The target was a peptidyl-tRNA hydrolase from ecological metagenomes, or possibly one domain of it: MTNIGPGKTGVVESDTSPVLYILMRTDLASMNAGKGHAQASHASNAFWKHVSDKYLNHSADVDVLFGEEIEDLVNQWRFETPQGFGTVLVLGVNEIEMRTAVDVADKVGYVSGVVHDPTYPLVDGDFCHFIPLDTCGYIFGDKNDPLLGAVVGNFNLHP

The starting binder was a nanobody, numbered sequentially along its chain: EVQLVESGGGLVQPGGSLRLSCAASGFTISDYSMAWFRQAPGKEREFVAESLFDDLTIYGASVVGRFTMSRDDSKNTVYLQMNSLRAEDTAVYYCAARLGYNLLGGYDYWGQGTLVTVSS

Co-folded model of the target and the binder:
């Protein structure tokens, strides 16, 4: 079933399937389920800020690569639900996998980035330290694009 | 007239190697993202590899570590070096091209394909 958003003209054709991949680190012993949920929320927020700042409503910004195609795909994604989000898949990665996949995605032209938490909590005995840490990444694109599939295709769903 | 012409297919034993070529005419490959796909009988077309304009090459999971894609802009040609071939690699191999700055679209040009058969 094609998910075409209500009232939005110019949505992408029915054979596109927008997806937000979140690349969650599994190599951090400190990352419990609660912290993972918080970091995924940061990734979703970082994605939306990225899209809003660069791609949406940028008729005056002539140098945005793939701007119109990305805006159409983002609109299809956010109109999948009344609350403005579409399909999200969380994948388990180590640090090198996360950085490599995001770097590749950025070079290809996907909406992507690494989430930097400046105050990530790390418990050491009776003390809690707040350290800056790159905790997860995000990559947005068309799930039916074989190239996106190749960029993320070796990663499993996060447990 | 734009053309992509694949060559180098043939019969090879398991564990063997082949090198495929794709010669482009009617456009300059330096402006394009070049890709290899394959299609086995009765199966959907499968992504094999794509060479992007900044020396980045992306491989499908089934071929990574065994296949190497390269380009020679002076000959307007891309290559696929296929090593450690398996029966599952038997397919018609297609060359494809799309503009590098429009990666969210489909592929603009396709070749006619070259048959690779891996059999003892």
């Amino acid at each position: 079933m094609t998910n075409i958003g209500p009232g939005k003209t110019g949505v992408v054709e029915s054979d596109t399937s927008p997806v937000l991949y979140i690349l969650m680190r599994t190599d951090l012993a400190s990352m419990n389920a609660g912290k993972g949920h918080a970091q995924a929320s940061h990734a979703s927020n970082a994605f939306w800020k990225h899209v809003s700042d660069k791609y949406l409503n940028h008729s005056a910004d002539v140098d945005v690569l793939f701007g119109e195609e990305i805006e159409d795909l983002v609109n299809q994604w956010r109109f999948e639900t009344p609350q403005g989000f579409g399909t999200v898949l969380v994948l388990g990665v180590n640090e090198i996998e996360m950085r490599t996949a995001v770097d590749v995605a950025d070079k290809v032209g996907y909406v992507s980035g690494v989430v930097h938490d400046p105050t990530y909590p790390l418990v050491d005995g009776d003390f809690c330290h707040f350290i800056p840490l790159d905790t997860c990444g995000y990559i947005f694109g068309d799930k039916n694009d074989p190239l996106l599939g190749a960029v993320v295709g070796n990663f499993n769903l996060h447990p | 007239e734009v053309q992509l012409v694949e060559s180098g297919g043939g019969l090879v034993q398991p564990g063997g190697s082949l090198r495929l070529s794709c010669a482009a005419s009617g456009f300059t490959i330096s402006d394009y993202s070049m890709a290899w796909f394959r299609q086995a009988p009765g199966k959907e077309r499968e992504f094999v590899a794509e060479s992007l304009f900044d020396d980045l090459t992306i491989y499908g999971a089934s071929v990574v570590g065994r296949f190497t894609m390269s380009r020679d802009d002076s000959k307007n040609t891309v290559y696929l070096q296929m090593n450690s071939l398996r029966a599952e690699d038997t397919a018609v191999y297609y060359c494809a091209a799309r503009l590098g700055y429009n990666l969210l679209g489909g592929y603009d040009y396709w070749g006619q394909g070259t048959l690779v058969t891996v059999s003892s």

All structures and effects on binding described here were computed predictions, and none was measured.

F53V in the binder was predicted to leave binding essentially unchanged. The pose shifted, but neither phenylalanine nor valine at this CDR2 position made lasting contact with the target. The starting design remained the reference.

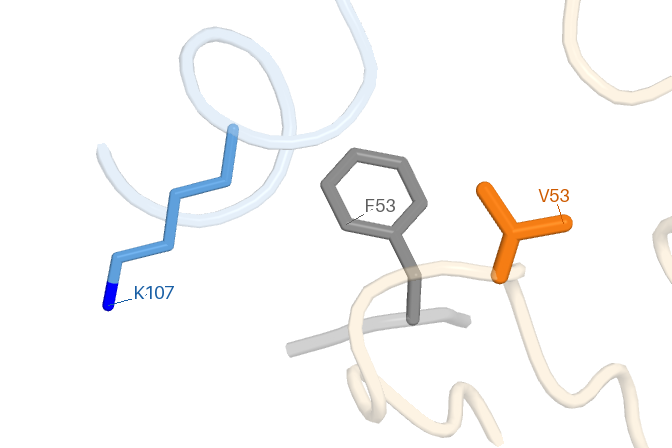
F53V near target Lys107, with the old side chain in gray, the new one in orange and target residues in blue. Throughout, dashed lines are the polar contacts of just the one model drawn; the discussion ignores those that don't recur across predictions.

With L103V and L104T together in CDR3, predicted binding went down. The binder's Leu103 had grazed target Asp145, and its Leu104 had rested against target Glu69. The mutant could not be placed reliably on the target, and neither mutation could be blamed individually.

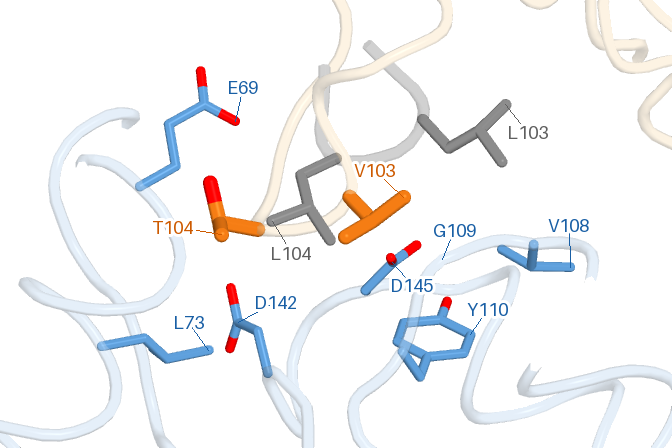
L103V and L104T amid target residues including Glu69, Tyr110 and Asp145.

L52E appeared strongly unfavorable to predicted binding. Leu52 of CDR2 had lain against Val108 on a target helix, whereas the mutant had no dependable pose. A carboxylate probably paid the cost of shedding water there without finding a polar partner.

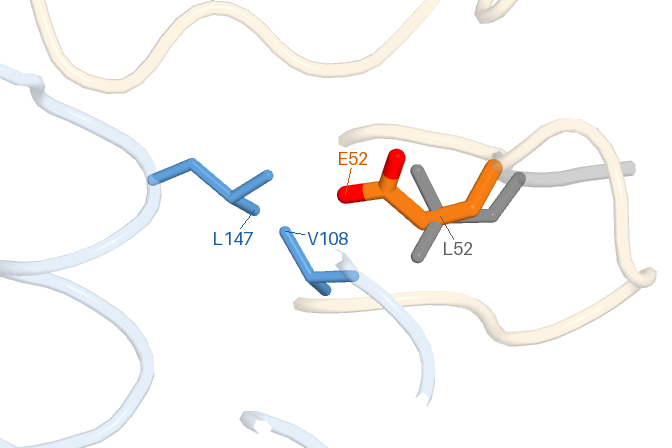
L52E laid onto the earlier design's pose, beside target Val108 and Leu147.

In silico, E50F with F53Y, both in CDR2, left affinity about the same. The binder's Phe50 leaned on target Leu147 as Glu50 had, Tyr53 made no persistent contact, and Leu52 gained packing against target Lys107. Position 50 thus seemed to accept quite different side chains. The pair was not retained.

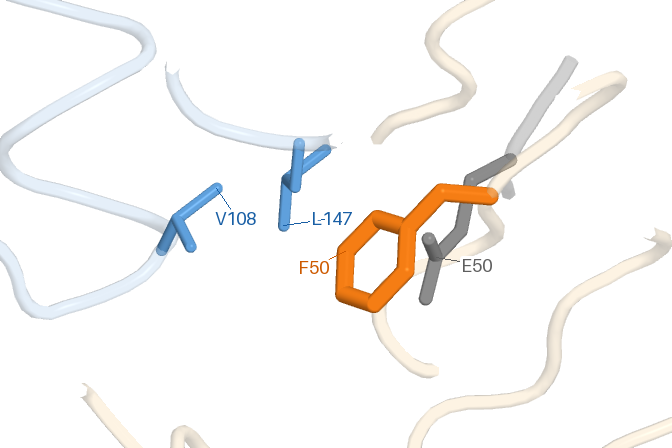
E50F with target Val108 and Leu147.

Against the target, the I58Q mutant was predicted to perform far worse than the reference. Ile58 of CDR2 had nestled among the target's Val104, Leu147 and Ala150, and with glutamine no credible complex emerged. A polar amide was presumably ill suited to this hydrocarbon surface, which offered it little hydrogen bonding.

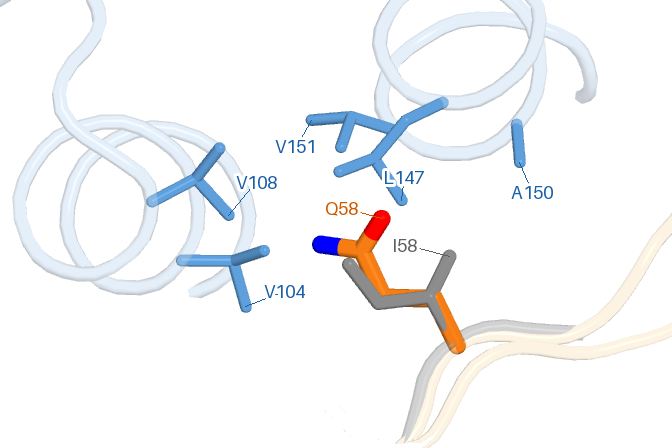
I58Q laid onto the earlier design's pose, among target Val104, Val108, Leu147, Ala150 and Val151.

N102R in the binder strengthened predicted binding. Asn102 of CDR3 had only brushed target Phe66. In a shifted pose, Arg102 lay along target Glu69 and formed a salt bridge with it. Arginine's reach and positive charge, both lacking in asparagine, plausibly explained the gain. This mutant became the reference.

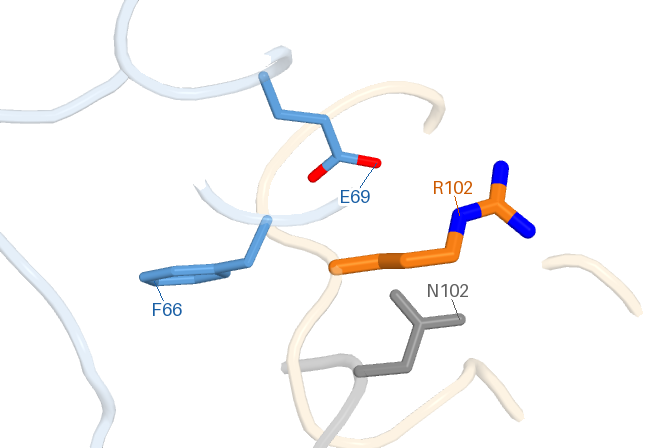
N102R with target Phe66 and Glu69.

With I58L, computed binding fell sharply. In this reference the binder's Ile58 sat against target Leu147, and leucine left the pose uncertain. Since the two isomers are similarly hydrophobic, side-chain shape may have mattered in this setting, although the contacts did not show how.

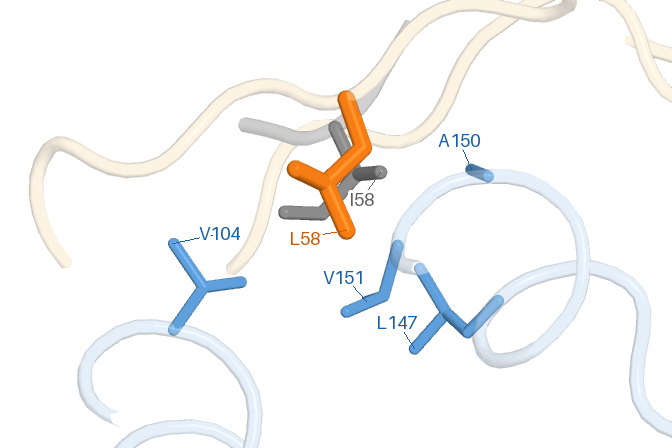
I58L with target Val104, Leu147, Ala150 and Val151.

Y59W, placed in CDR2 of the reference, seemed unfavorable to modelled binding. Tryptophan, like tyrosine, only skimmed target Ala150, while the backbone of the binder's Gly105 gained a hydrogen bond to target Asp142. These contacts did not account for the decline.

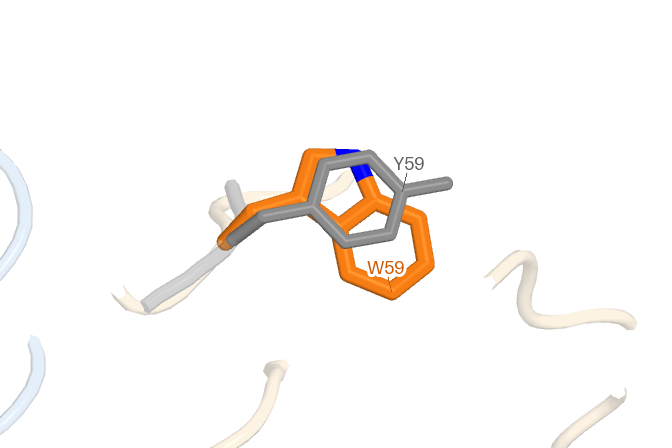
Y59W, with no target residue close enough to be drawn.

In silico, I58G lowered affinity greatly. Glycine removed the binder side chain that had met target Leu147, and no reliable pose remained. The loss of nonpolar bulk, perhaps compounded by a looser backbone, was the likely cause.

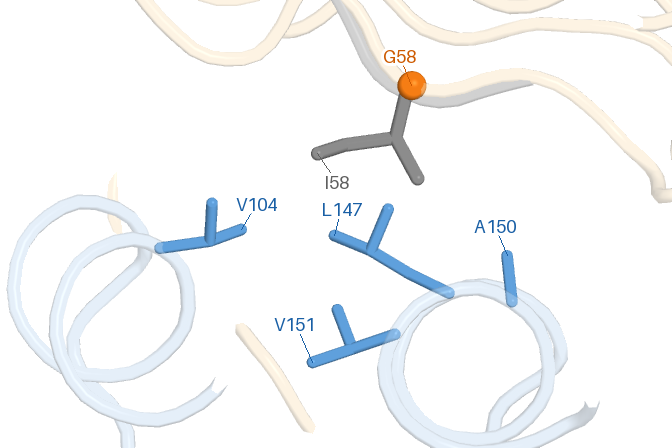
I58G laid onto the earlier design's pose, near target Val104, Leu147, Ala150 and Val151.

The Y101F mutant was predicted to perform on par with the reference. Tyr101 of CDR3 had packed against target Phe66; after a shift in pose, Phe101 made only glancing contact with target Glu69. The hydroxyl therefore appeared dispensable at this stage, but tyrosine was kept.

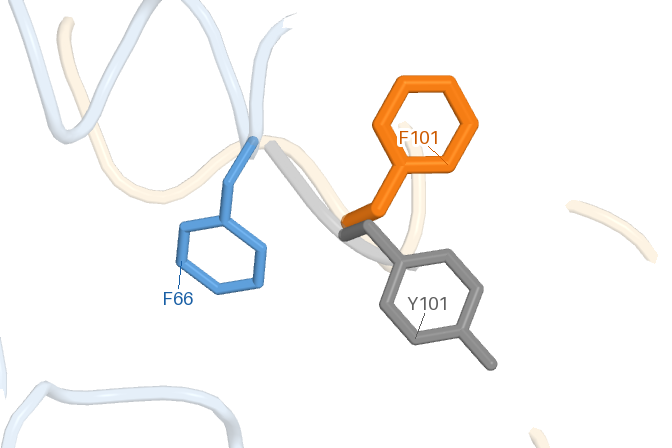
Y101F beside target Phe66.

L103E in the binder severely weakened predicted binding. In the reference, Leu103 of CDR3 rested on the target's Val108 and Tyr110, and the mutant could not be docked with any certainty. Glutamate probably suffered both from these nonpolar neighbors and from repulsion by the target's nearby Glu69 and Asp145.

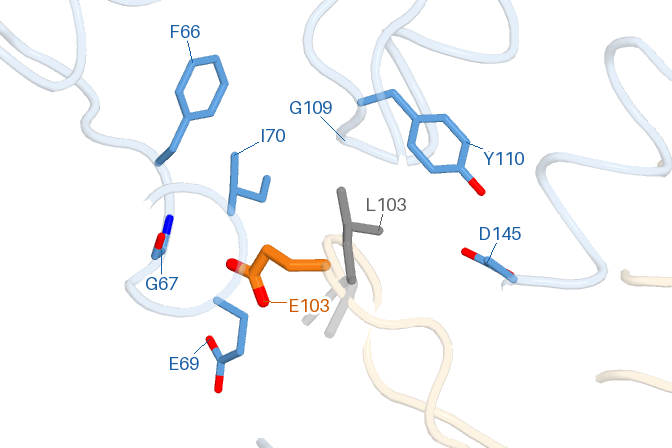
L103E amid target residues including Phe66, Glu69, Tyr110 and Asp145.

When L52W and L103M were combined, predicted binding dropped steeply. Both binder leucines had contacted target Val108, with Leu103 also reaching target Tyr110, and the mutant had no well-defined pose. As both replacements were hydrophobic, the bulky indole or the unbranched methionine may have fitted poorly, but their effects could not be separated.

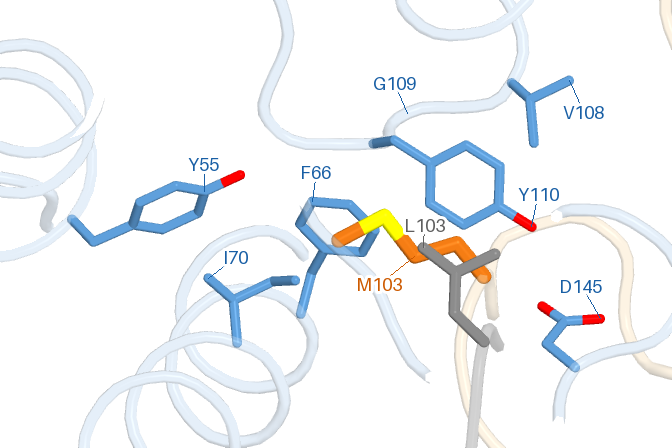
L103M amid target residues including Phe66, Val108 and Tyr110.

L104T on its own appeared favorable to computed binding. Leu104 of CDR3 had lain against the target's Glu69 and Leu73; in a shifted pose, Thr104 met Thr16 of a target loop instead. The smaller, more polar residue may have let CDR3 settle more comfortably. The result cast suspicion on L103V in the earlier pair, although that mutant had also lacked Arg102. The reference now carried N102R and L104T.

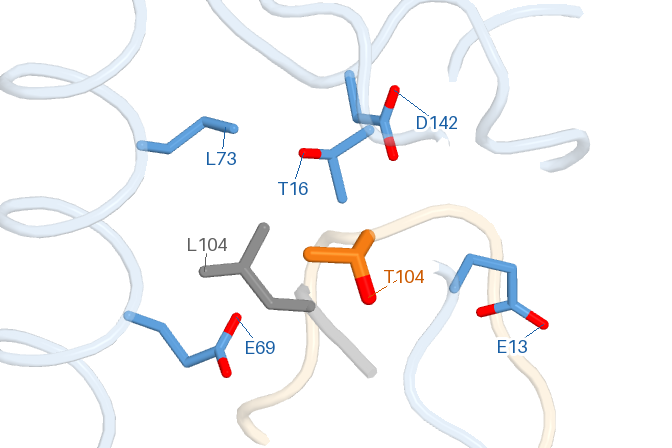
L104T with target Glu13, Thr16, Glu69, Leu73 and Asp142.

In silico, R98G caused a large loss of affinity. Arg98 of CDR3 had formed a salt bridge with target Asp145, and with glycine the binder found no convincing placement. The ion pair was probably an anchor, though added loop flexibility could also have contributed.

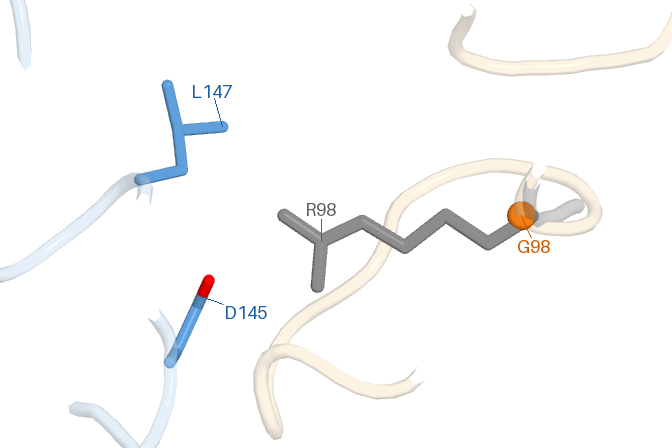
R98G laid onto the earlier design's pose, near target Asp145 and Leu147.

The mutant combining I58L and G100Y was predicted to outperform the reference. The binder's Ile58 had contacted target Val108 and Leu147; in a shifted pose, Leu58 kept both and added target Val104 and Ala150. In CDR3, where Gly100 had made no lasting contact, Tyr100 packed against target Asp63 and hydrogen-bonded to it. The backbone of the binder's Leu103 also gained a hydrogen bond to target Glu69.

Leucine at position 58, so costly earlier, was thus accommodated alongside Thr104 and Tyr100, suggesting that its fit depended on the pose. This comparison could not divide the credit between the two mutations, and both entered the reference.

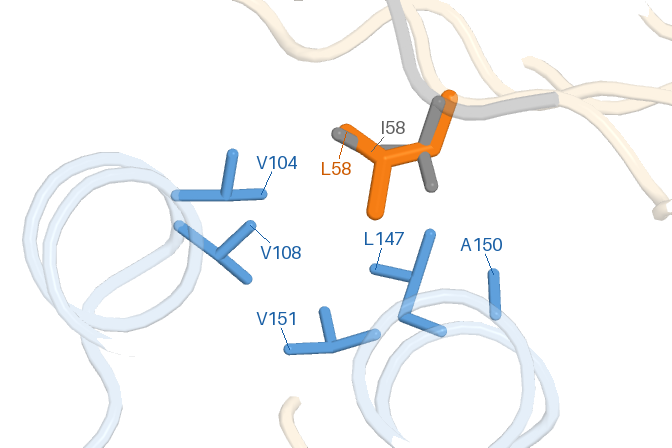
I58L among target Val104, Val108, Leu147, Ala150 and Val151.

The reversion Y100G in the binder weakened predicted binding. The packing and hydrogen bond with target Asp63 disappeared, and a new contact between the binder's Leu103 and target Gly109 did not compensate. Because Leu58 stayed in place, this isolated a contribution from Tyr100, whose ring and hydroxyl plausibly supplied both surface contact and a donor for the carboxylate. Tyrosine was retained.

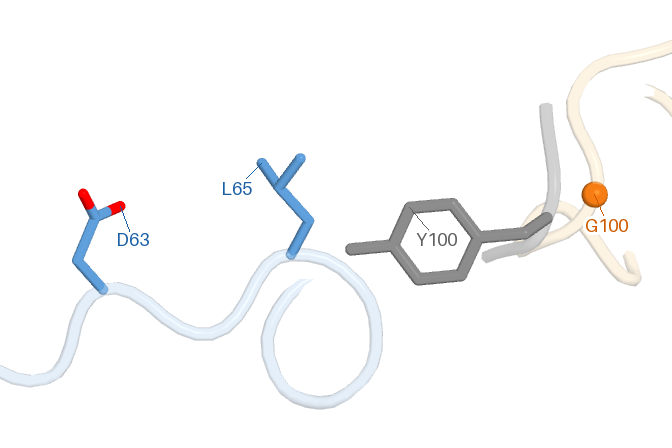
Y100G with target Asp63 and Leu65.

With L103P, modelled binding went down steeply. The binder's Leu103 had by then settled against the target's Phe66, Ile70 and Tyr110, with its backbone hydrogen-bonded to target Glu69. The mutant gave no trustworthy pose. Proline has less reach, lacks an amide hydrogen and constrains the backbone, so it could have disrupted packing and hydrogen bonding together.

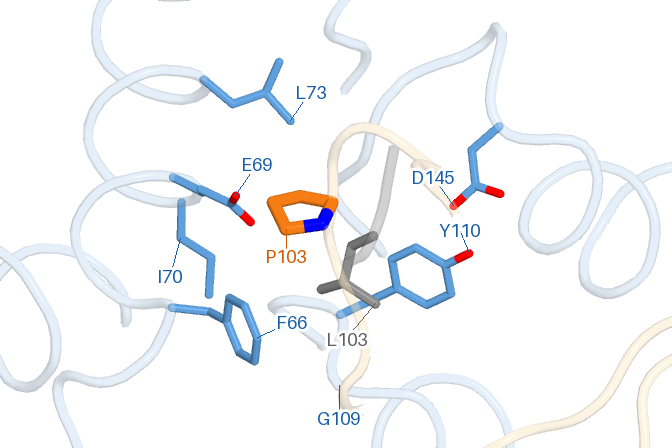
L103P amid target residues including Phe66, Glu69, Ile70 and Tyr110.

The best design overall carried I58L, G100Y, N102R and L104T. It was predicted to bind far better than the starting nanobody, with a confidently modelled interface: EVQLVESGGGLVQPGGSLRLSCAASGFTISDYSMAWFRQAPGKEREFVAESLFDDLTLYGASVVGRFTMSRDDSKNTVYLQMNSLRAEDTAVYYCAARLYYRLTGGYDYWGQGTLVTVSS

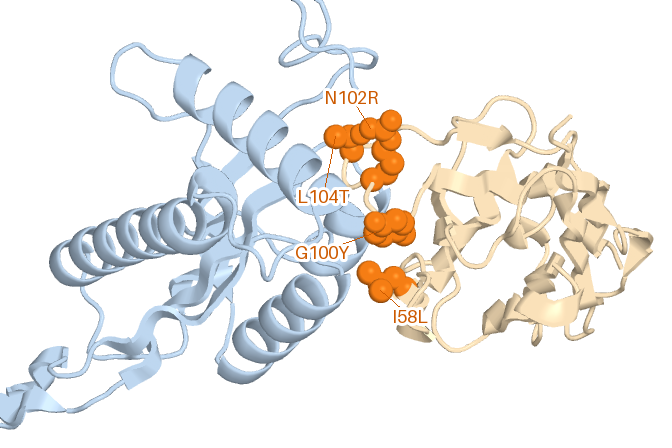
The final complex, with the target in pale blue, the binder in pale orange and side chains that differ from the start as orange spheres.

Taken together, the predictions favored a binder that covered two hydrophobic patches and paired with the acidic residues around them. On the patch formed by target Val104, Val108, Leu147 and Ala150, they favored medium-sized aliphatic side chains at binder positions 52 and 58, with the choice of leucine or isoleucine at 58 depending on context. The binder's Leu56, beside target Lys107 and Val108, and its Phe37, Phe47 and Tyr107, against target Pro146, extended this surface but were never varied. On the second patch, binder Leu103 met target Phe66, Ile70 and Tyr110, and every mutant that replaced it fared worse. An aromatic residue at binder position 101 lay alongside, on target Leu65 and Phe66.

For the target's acids, the predictions favored binder Arg98 opposite Asp145, Arg102 opposite Glu69 and Tyr100 opposite Asp63, accompanied by backbone hydrogen bonds from Leu103 to Glu69 and from Gly105 to Asp142. Threonine was preferred to leucine at binder position 104 once Arg102 was present, while positions 50 and 53 tolerated the changes tried. The features to avoid in the binder, by these predictions, were negative charge at 52 or 103, a polar amide at 58, glycine at 58, 98 or 100, proline at 103 and tryptophan at 59.